Interviewer: What is the target?

Designer: It is a DUF3077 domain-containing protein from an unclassified Candidatus Accumulibacter, possibly just one domain of it. The site is mostly helical, with a methionine and a phenylalanine in loops.

Interviewer: The target sequence is: MTTTATSFNYPSAAAPVYSIAEGASLGDLSDMLSARLAHLDAILAMTHGEAGEAFRTFRSDTQDTYLWGCRQLATECRELFEQVAARASHGTK

The starting binder, a 115-residue nanobody, is: QVQLVESGGGLVQAGGSLRLSCAASGFTFSIPGAAWYRQAPGKEREWVAAIFEIIGATKYADSVKGRFTISRDNAKNTVYLQMNSLKPEDTAVYYCYVASVGSYWGQGTQVTVSA

Computed backbone of the complex, before any changes:
């Protein structure tokens, strides 16, 4: 069981392996979030609809590994959003 | 706005080769995937080849396996389909597809393979 919910970069470890830099600016965090969302959208586009026909011909372990990468990106997006929201909440209504 | 333009189609005799190009504009080519589709007259569009850049893998429909090769040139923002040992059954309009923020399709290029 992880020891704290406040450390997000690597769940299940006793301590984080990496984290968002304390000195990262709000603008840099926002830019990274936008880029990661665009990246996630693009790689998911290869997994469904007409494009997904090719994806579904991979062995199941390849499909799982690909989707696990997508999930990691989604987790990173969530972590970045929380940092952006936390830093913005003190200066906005 | 992302734009995709296919080229390289034409008329070729059975057994011949063609290389199709899909030139992309309006985005960087760090996009993780692309594919080629084709549509013969009176038939539904079918996938032909796909490249999954994030995992370094390519996949082909059984009907073209061993004859067609998909590739990508990041410096030219271009996706290619090398088509060898062409058969009359390969006659179709070939469309480029690129995964990005959204799904993008080219206008198509005609390939006609004569007996």
């Amino acid at each position: 069981m992880t020891t704290t919910a406040t450390s997000f970069n690597y769940p299940s470890a006793a301590a984080p392996v990496y984290s968002i830099a304390e000195g990262a600016s709000l603008g840099d965090l926002s830019d990274m979030l936008s880029a990661r969302l665009a990246h996630l959208d693009a790689i998911l586009a290869m997994t469904h609809g007409e494009a997904g026909e090719a994806f579904r011909t991979f062995r199941s372990d390849t499909q799982d590994t690909y989707l696990w990468g997508c999930r990691q990106l989604a987790t990173e997006c969530r972590e970045l959003f929380e940092q952006v929201a936390a830093r913005a909440s003190h200066g906005t209504k | 706005q992302v734009q995709l333009v296919e080229s390289g189609g034409g008329l070729v005799q059975a057994g011949g080769s063609l290389r199709l190009s899909c030139a992309a504009s309006g985005f960087t080519f760090s996009i993780p995937g692309a594919a080629w589709y084709r549509q013969a007259p009176g038939k539904e569009r079918e996938w032909v080849a796909a490249i999954f850049e994030i995992i370094g893998a390519t996949k082909y429909a059984d009907s073209v396996k061993g004859r067609f090769t998909i590739s990508r040139d990041n410096a030219k923002n271009t996706v290619y389909l090398q088509m060898n040992s062409l058969k009359p059954e390969d006659t179709a309009v070939y469309y480029c597809y690129v995964a990005s923020v959204g799904s993008y399709w080219g206008q198509g290029t005609q390939v006609t393979v004569s007996a």

How should I read the results?

Designer: Every structure and effect here is a prediction, with no binding measurements behind it. Numbering is sequential along each chain, without an antibody scheme. Each candidate is compared with the parent, the leading design at that point.

Interviewer: The first candidate has P32L in CDR1 and F52G in CDR2. How does it fare?

Designer: It is predicted to bind far more weakly, and no reliable pose emerges. In the parent, Pro32 lies against the target's Ala42 and Ile43, while Phe52 meets its Met46, Ala54, Phe55 and Phe58. Glycine probably leaves that hydrophobic patch uncovered, though leucine may also contribute.

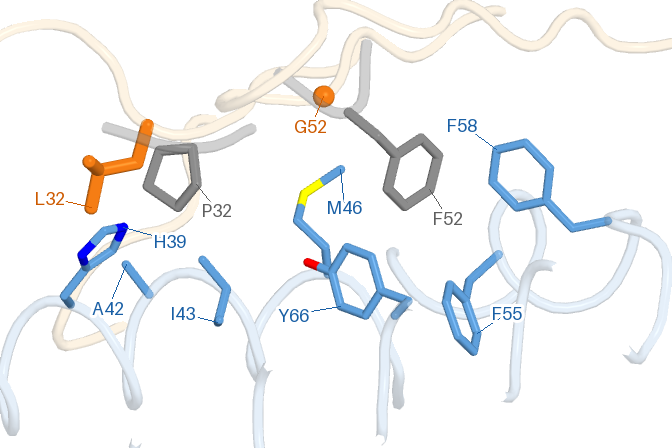
P32L and F52G are laid onto the parent's pose near target Ile43, Met46 and Phe58, with old side chains gray, new ones orange and target residues blue. These views use one predicted model apiece and draw its polar contacts as dashes; the discussion ignores those that don't recur across predictions.

Interviewer: What about F52G with G33S in CDR1?

Designer: This scores far below the parent, again without a dependable pose. The binder's Gly33 only grazes target Met46. Losing the Phe52 ring is the shared suspect, so we learn little about serine.

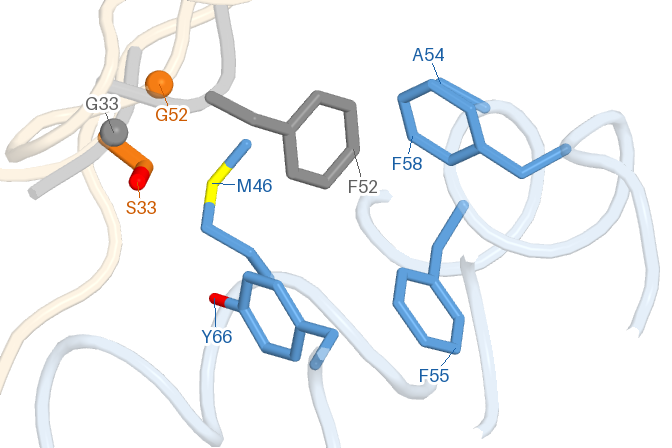
G33S and F52G are overlaid on the parent's pose near target Met46, Phe55 and Phe58.

Interviewer: And F52I with I54Y, both in CDR2?

Designer: The pair is predicted to weaken binding greatly, and the binder's placement becomes uncertain. Isoleucine is hydrophobic but may not cover what a flat ring does. Tyrosine also adds bulk where the parent's Ile54 touches target Tyr66.

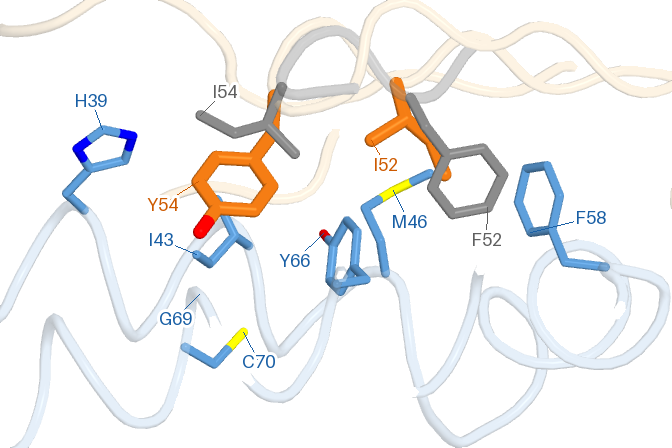
F52I and I54Y are overlaid on the parent's pose near target Met46, Phe58 and Tyr66.

Interviewer: What happens with P32I, plus Y97W in CDR3?

Designer: This is expected to be a weaker binder. The parent's Pro32 touches target Ala42 and Ile43, and its Tyr97 touches Ala51. Larger replacements might crowd these spots, but there is no trustworthy pose to check.

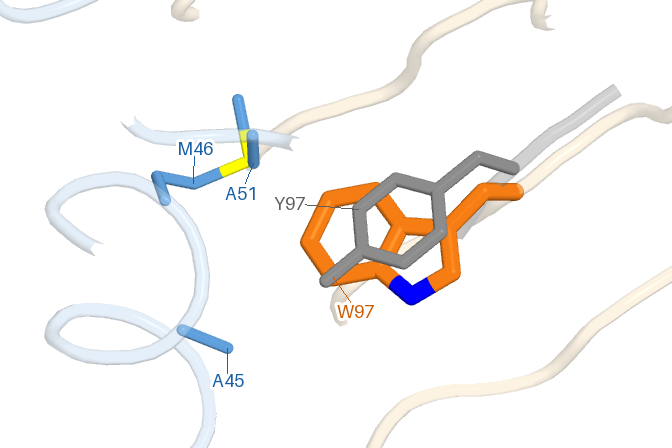
Y97W is shown with target Ala45, Met46 and Ala51.

Interviewer: How about G33R, with S100T in CDR3?

Designer: It scores far below the parent and finds no convincing pose. The binder's Gly33 only skims target Met46, as Ser100 does Asp41 and Ala42. A long, charged arginine may fit poorly beside methionine, but the substitutions cannot be separated.

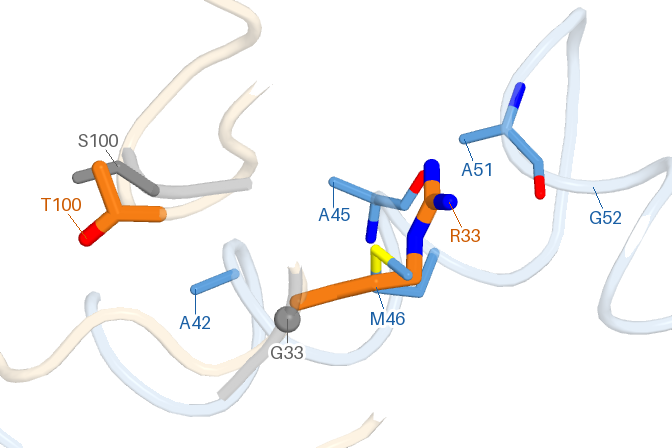
G33R and S100T are overlaid on the parent's pose near target Ala42, Ala45 and Met46.

Interviewer: What do G33N and, in CDR3, A99G do?

Designer: They are predicted to strengthen binding, and this candidate becomes the parent. Asn33 rests against target Met46 and hydrogen-bonds to Tyr66. Gly99 gives up alanine's contact with Met46, while the binder's Gly102 gains a backbone hydrogen bond to target Asp41. Trimming one side chain may make room for the other, so the credit belongs to the pair.

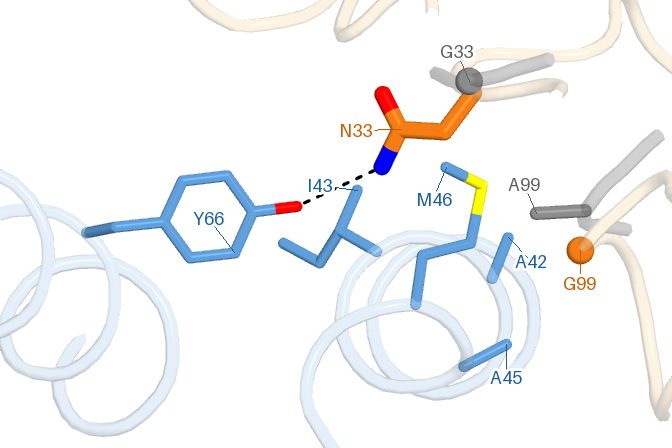
G33N and A99G are shown with target Ala42, Ala45, Met46 and Tyr66.

Interviewer: And Y97I with G102N, both in CDR3?

Designer: That candidate is predicted to bind more weakly. Tyr97 in the parent now hydrogen-bonds to the backbone of target Ala45 and touches Met46 and Ala51. Isoleucine, shorter and without a hydroxyl, keeps only Ala51. Asn102 loses glycine's backbone bond to target Asp41, so either substitution could be costly.

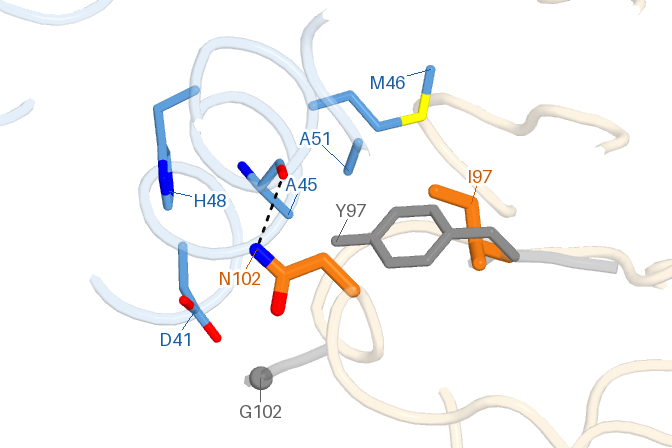
Y97I and G102N are shown with target Asp41, Ala45, Met46 and Ala51.

Interviewer: What about I31P in CDR1 and V101P in CDR3?

Designer: This scores above the parent and replaces it. Pro101 extends valine's contact with target Ala38 to Asp41 and Ala42. The binder's Phe29 picks up Ala42 as Pro32 releases it, and Gly102 loses its bond to Asp41. Position 31 makes no lasting contact before or after, so any benefit there might come from stiffening the loop.

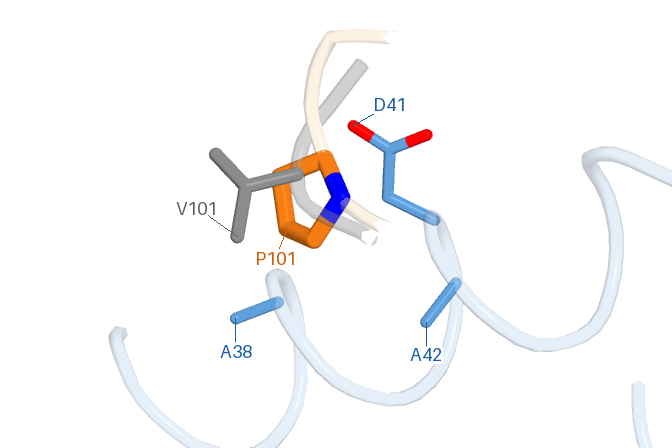
V101P is shown with target Ala38, Asp41 and Ala42.

Interviewer: How does F29W in CDR1 fare with S100R?

Designer: It is expected to be a weaker binder. Trp29 keeps phenylalanine's contacts with target Ala38 and Ala42 and adds His39, but the binder's Pro101 loses Ala38. Arg100, like serine, only brushes the target, so it brings a charge with no evident partner.

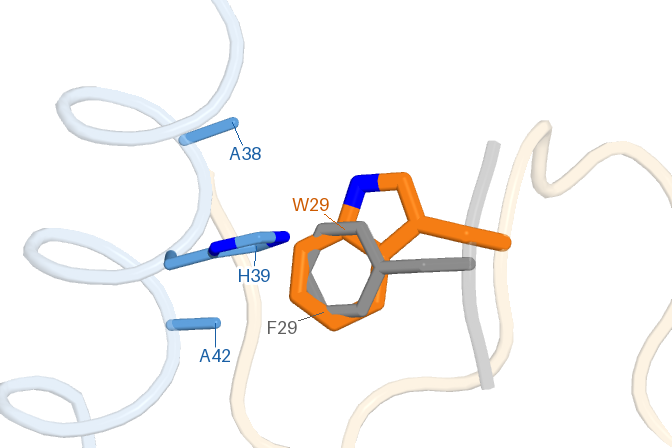
F29W is shown with target Ala38, His39 and Ala42.

Interviewer: And A34V in CDR1 with Y97W?

Designer: These are predicted to weaken binding sharply. Val34, like alanine, hardly reaches target Met46. Trp97 touches target Ala45, Met46 and Ala51 but lacks tyrosine's hydrogen bond, and the binder's framework Tyr37 loses its bond to the Glu50 backbone. The extra bulk may shift the interface.

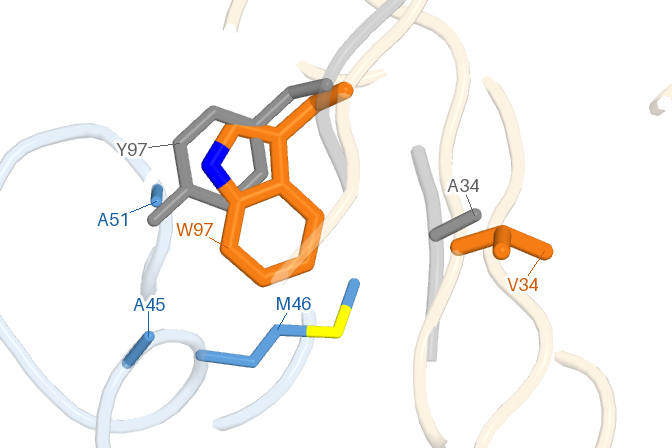
A34V and Y97W are shown with target Ala45, Met46 and Ala51.

Interviewer: What if F29W comes with S100A?

Designer: That scores about level with the parent, which stays. Trp29 again adds target His39, Ala100 makes only glancing contact, and Pro101 loses target Ala42. The earlier F29W candidate differs only at position 100, so alongside tryptophan, alanine appears to suit it better than arginine.

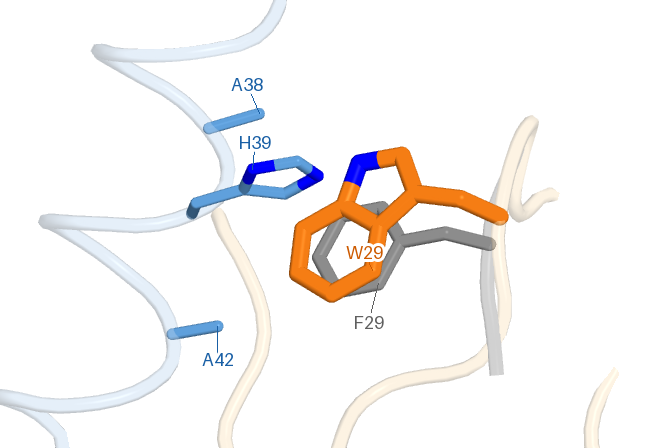
F29W is shown beside target Ala38, His39 and Ala42.

Interviewer: What about N33D and Y97R?

Designer: The candidate is predicted to bind much more weakly. Asp33 retains the contact with target Met46 and the bond to Tyr66. Arg97 loses the Ala45 bond and Met46, which the binder's Phe52 also releases. Placing charges beside this hydrophobic patch may be costly, since they must shed water.

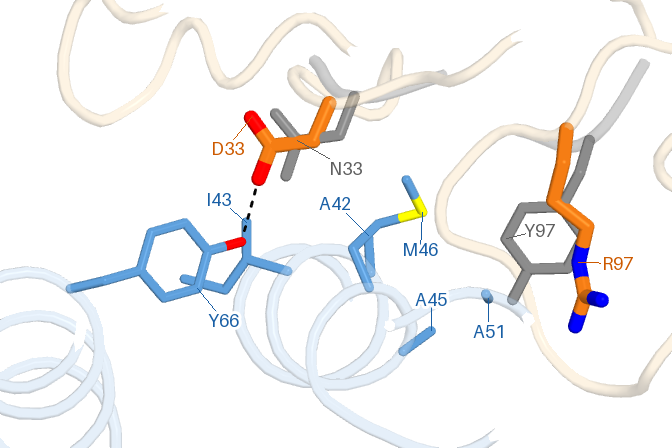
N33D and Y97R are shown with target Ala45, Met46, Ala51 and Tyr66.

Interviewer: And A34E with I54V?

Designer: This scores below the parent. Valine keeps target Tyr66 but loses Ile43, which the longer Ile54 reaches in this parent. Glu34, like alanine, only skims target Met46, adding a charge with no clear return. Either could be responsible.

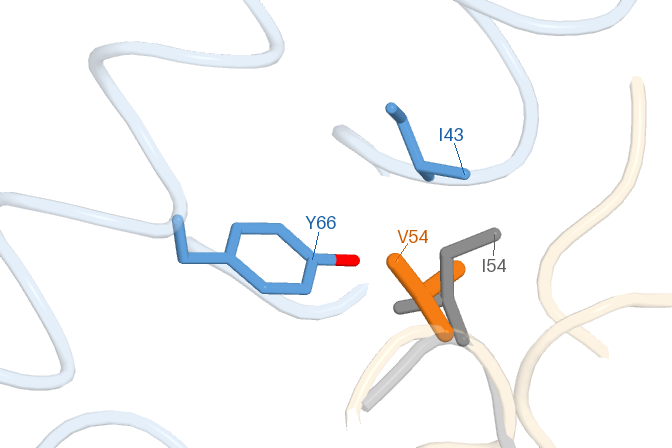
I54V is shown with target Ile43 and Tyr66.

Interviewer: How do F29Y and N33R fare?

Designer: They are expected to make a far weaker binder, with no settled pose. Tyrosine adds a hydroxyl where Phe29 meets target Ala38 and Ala42. Arginine may be too long to reproduce Asn33's fit against target Met46 and Tyr66, though its effect is not isolated.

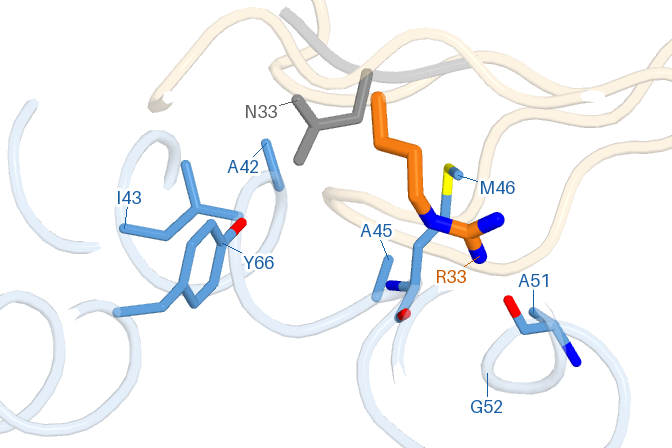
N33R is overlaid on the parent's pose near target Ile43, Met46 and Tyr66.

Interviewer: What about F52I with K59R in CDR2?

Designer: Binding is predicted to weaken greatly, and no pose is reliable. The parent's Lys59 hydrogen-bonds to the backbone of target Thr57 and lies against Phe58. Arginine keeps the charge, so losing the Phe52 ring seems the likelier cause.

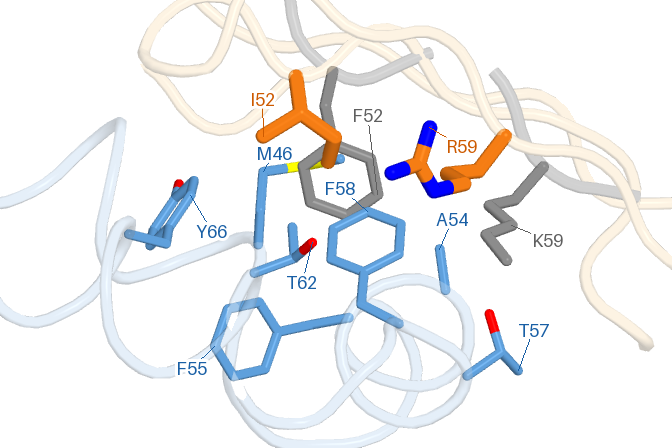
F52I and K59R are shown with target Met46, Phe55, Thr57 and Phe58.

Interviewer: And N33F with F52V?

Designer: It scores far below the parent, with no credible placement. Phe33 cannot make asparagine's hydrogen bond to target Tyr66, and Val52 is probably too small to span Met46, Phe55 and Phe58. A ring at the new position does not appear to compensate.

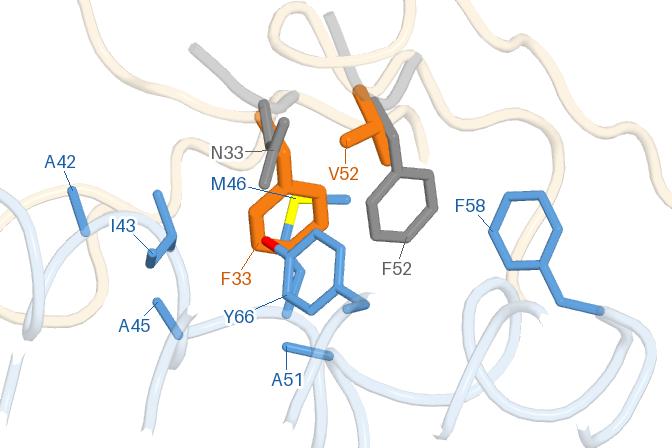
N33F and F52V are overlaid on the parent's pose near target Met46, Phe58 and Tyr66.

Interviewer: What happens with F52Y and Y97R?

Designer: This is predicted to bind far more weakly. Tyr52 keeps most of phenylalanine's contacts and adds hydrogen bonds to the backbones of target Met46 and Phe55. Arg97 again loses target Ala45 and Met46. Arginine is the recurring suspect, although burying a hydroxyl at position 52 could also carry a cost.

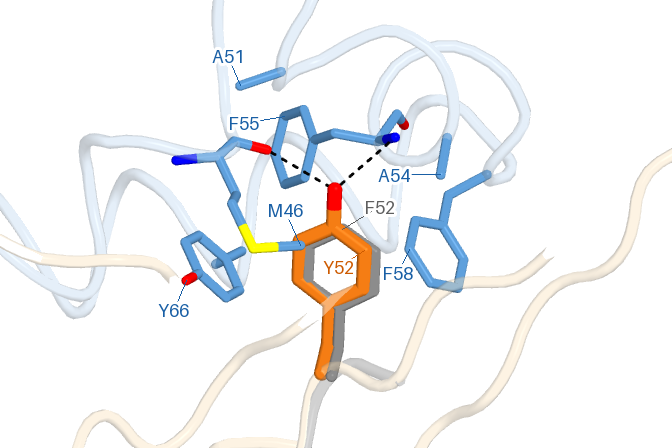
F52Y is shown with target Met46, Phe55, Phe58 and Tyr66.

Interviewer: How about S30P in CDR1 and P101F?

Designer: The candidate is predicted to bind more tightly and becomes the parent. Phe101 keeps target Ala38 and Asp41, trades Ala42 for Leu37, and bonds to Asp41 through its backbone, which has the amide hydrogen that proline lacks. The binder's Phe29 shifts from target Ala42 to Ser34 and Ala35. Position 30 stays clear of the target, though proline may help shape the loop.

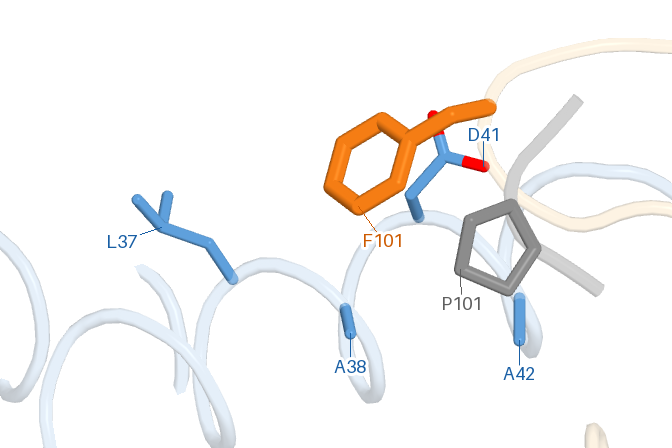
P101F is shown with target Leu37, Ala38, Asp41 and Ala42.

Interviewer: And F52G with G99A?

Designer: It is expected to be a much weaker binder, without a dependable pose. Glycine removes the ring that now also touches target Tyr66. Alanine, replacing a Gly99 that only brushes target Ala42 and Ala45, might additionally crowd the binder's Asn33.

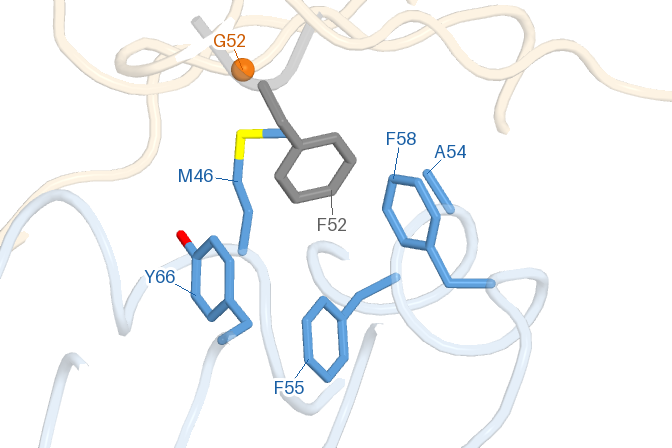
F52G is overlaid on the parent's pose near target Met46, Phe55, Phe58 and Tyr66.

Interviewer: Which design leads overall?

Designer: The one carrying S30P, I31P, G33N, A99G and V101F relative to the start. It scores far above the starting design, with moderate confidence in its predicted interface.

Its sequence is: QVQLVESGGGLVQAGGSLRLSCAASGFTFPPPNAAWYRQAPGKEREWVAAIFEIIGATKYADSVKGRFTISRDNAKNTVYLQMNSLKPEDTAVYYCYVGSFGSYWGQGTQVTVSA

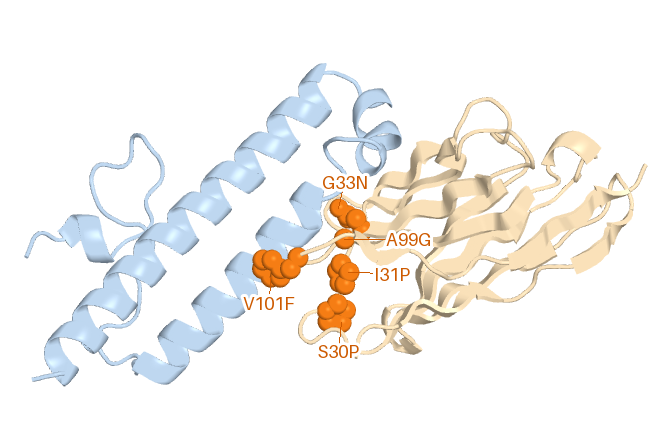
The final complex shows the target in pale blue, the binder in pale orange and side chains differing from the start as orange spheres.

Interviewer: So what does this target want from a binder?

Designer: The predictions favor phenylalanine at binder position 52, covering the patch around target Met46, Phe55 and Phe58, with Ile54 and Ile55 against Tyr66. They favor a compact, neutral Asn33 that bonds to Tyr66, paired with Gly99, and Tyr97 beside target Met46 and Ala51. Phe29 and Phe101 cover the helix around target Ala38, and prolines suit positions 30 to 32.

The binder's Lys59 bonds to target Thr57. In the framework, which stays unchanged, Trp47 lies against target Glu53 and Ala54, while Tyr37, Arg45 and Trp105 surround Glu50, with Arg45 forming a salt bridge.

The predictions disfavor replacing Phe52 or Tyr97, putting charge or great bulk at position 33, enlarging Ala34, and arginine at position 100. Because the substitutions come in pairs, these are mostly inferences, firmest where the same pattern recurs with different partners.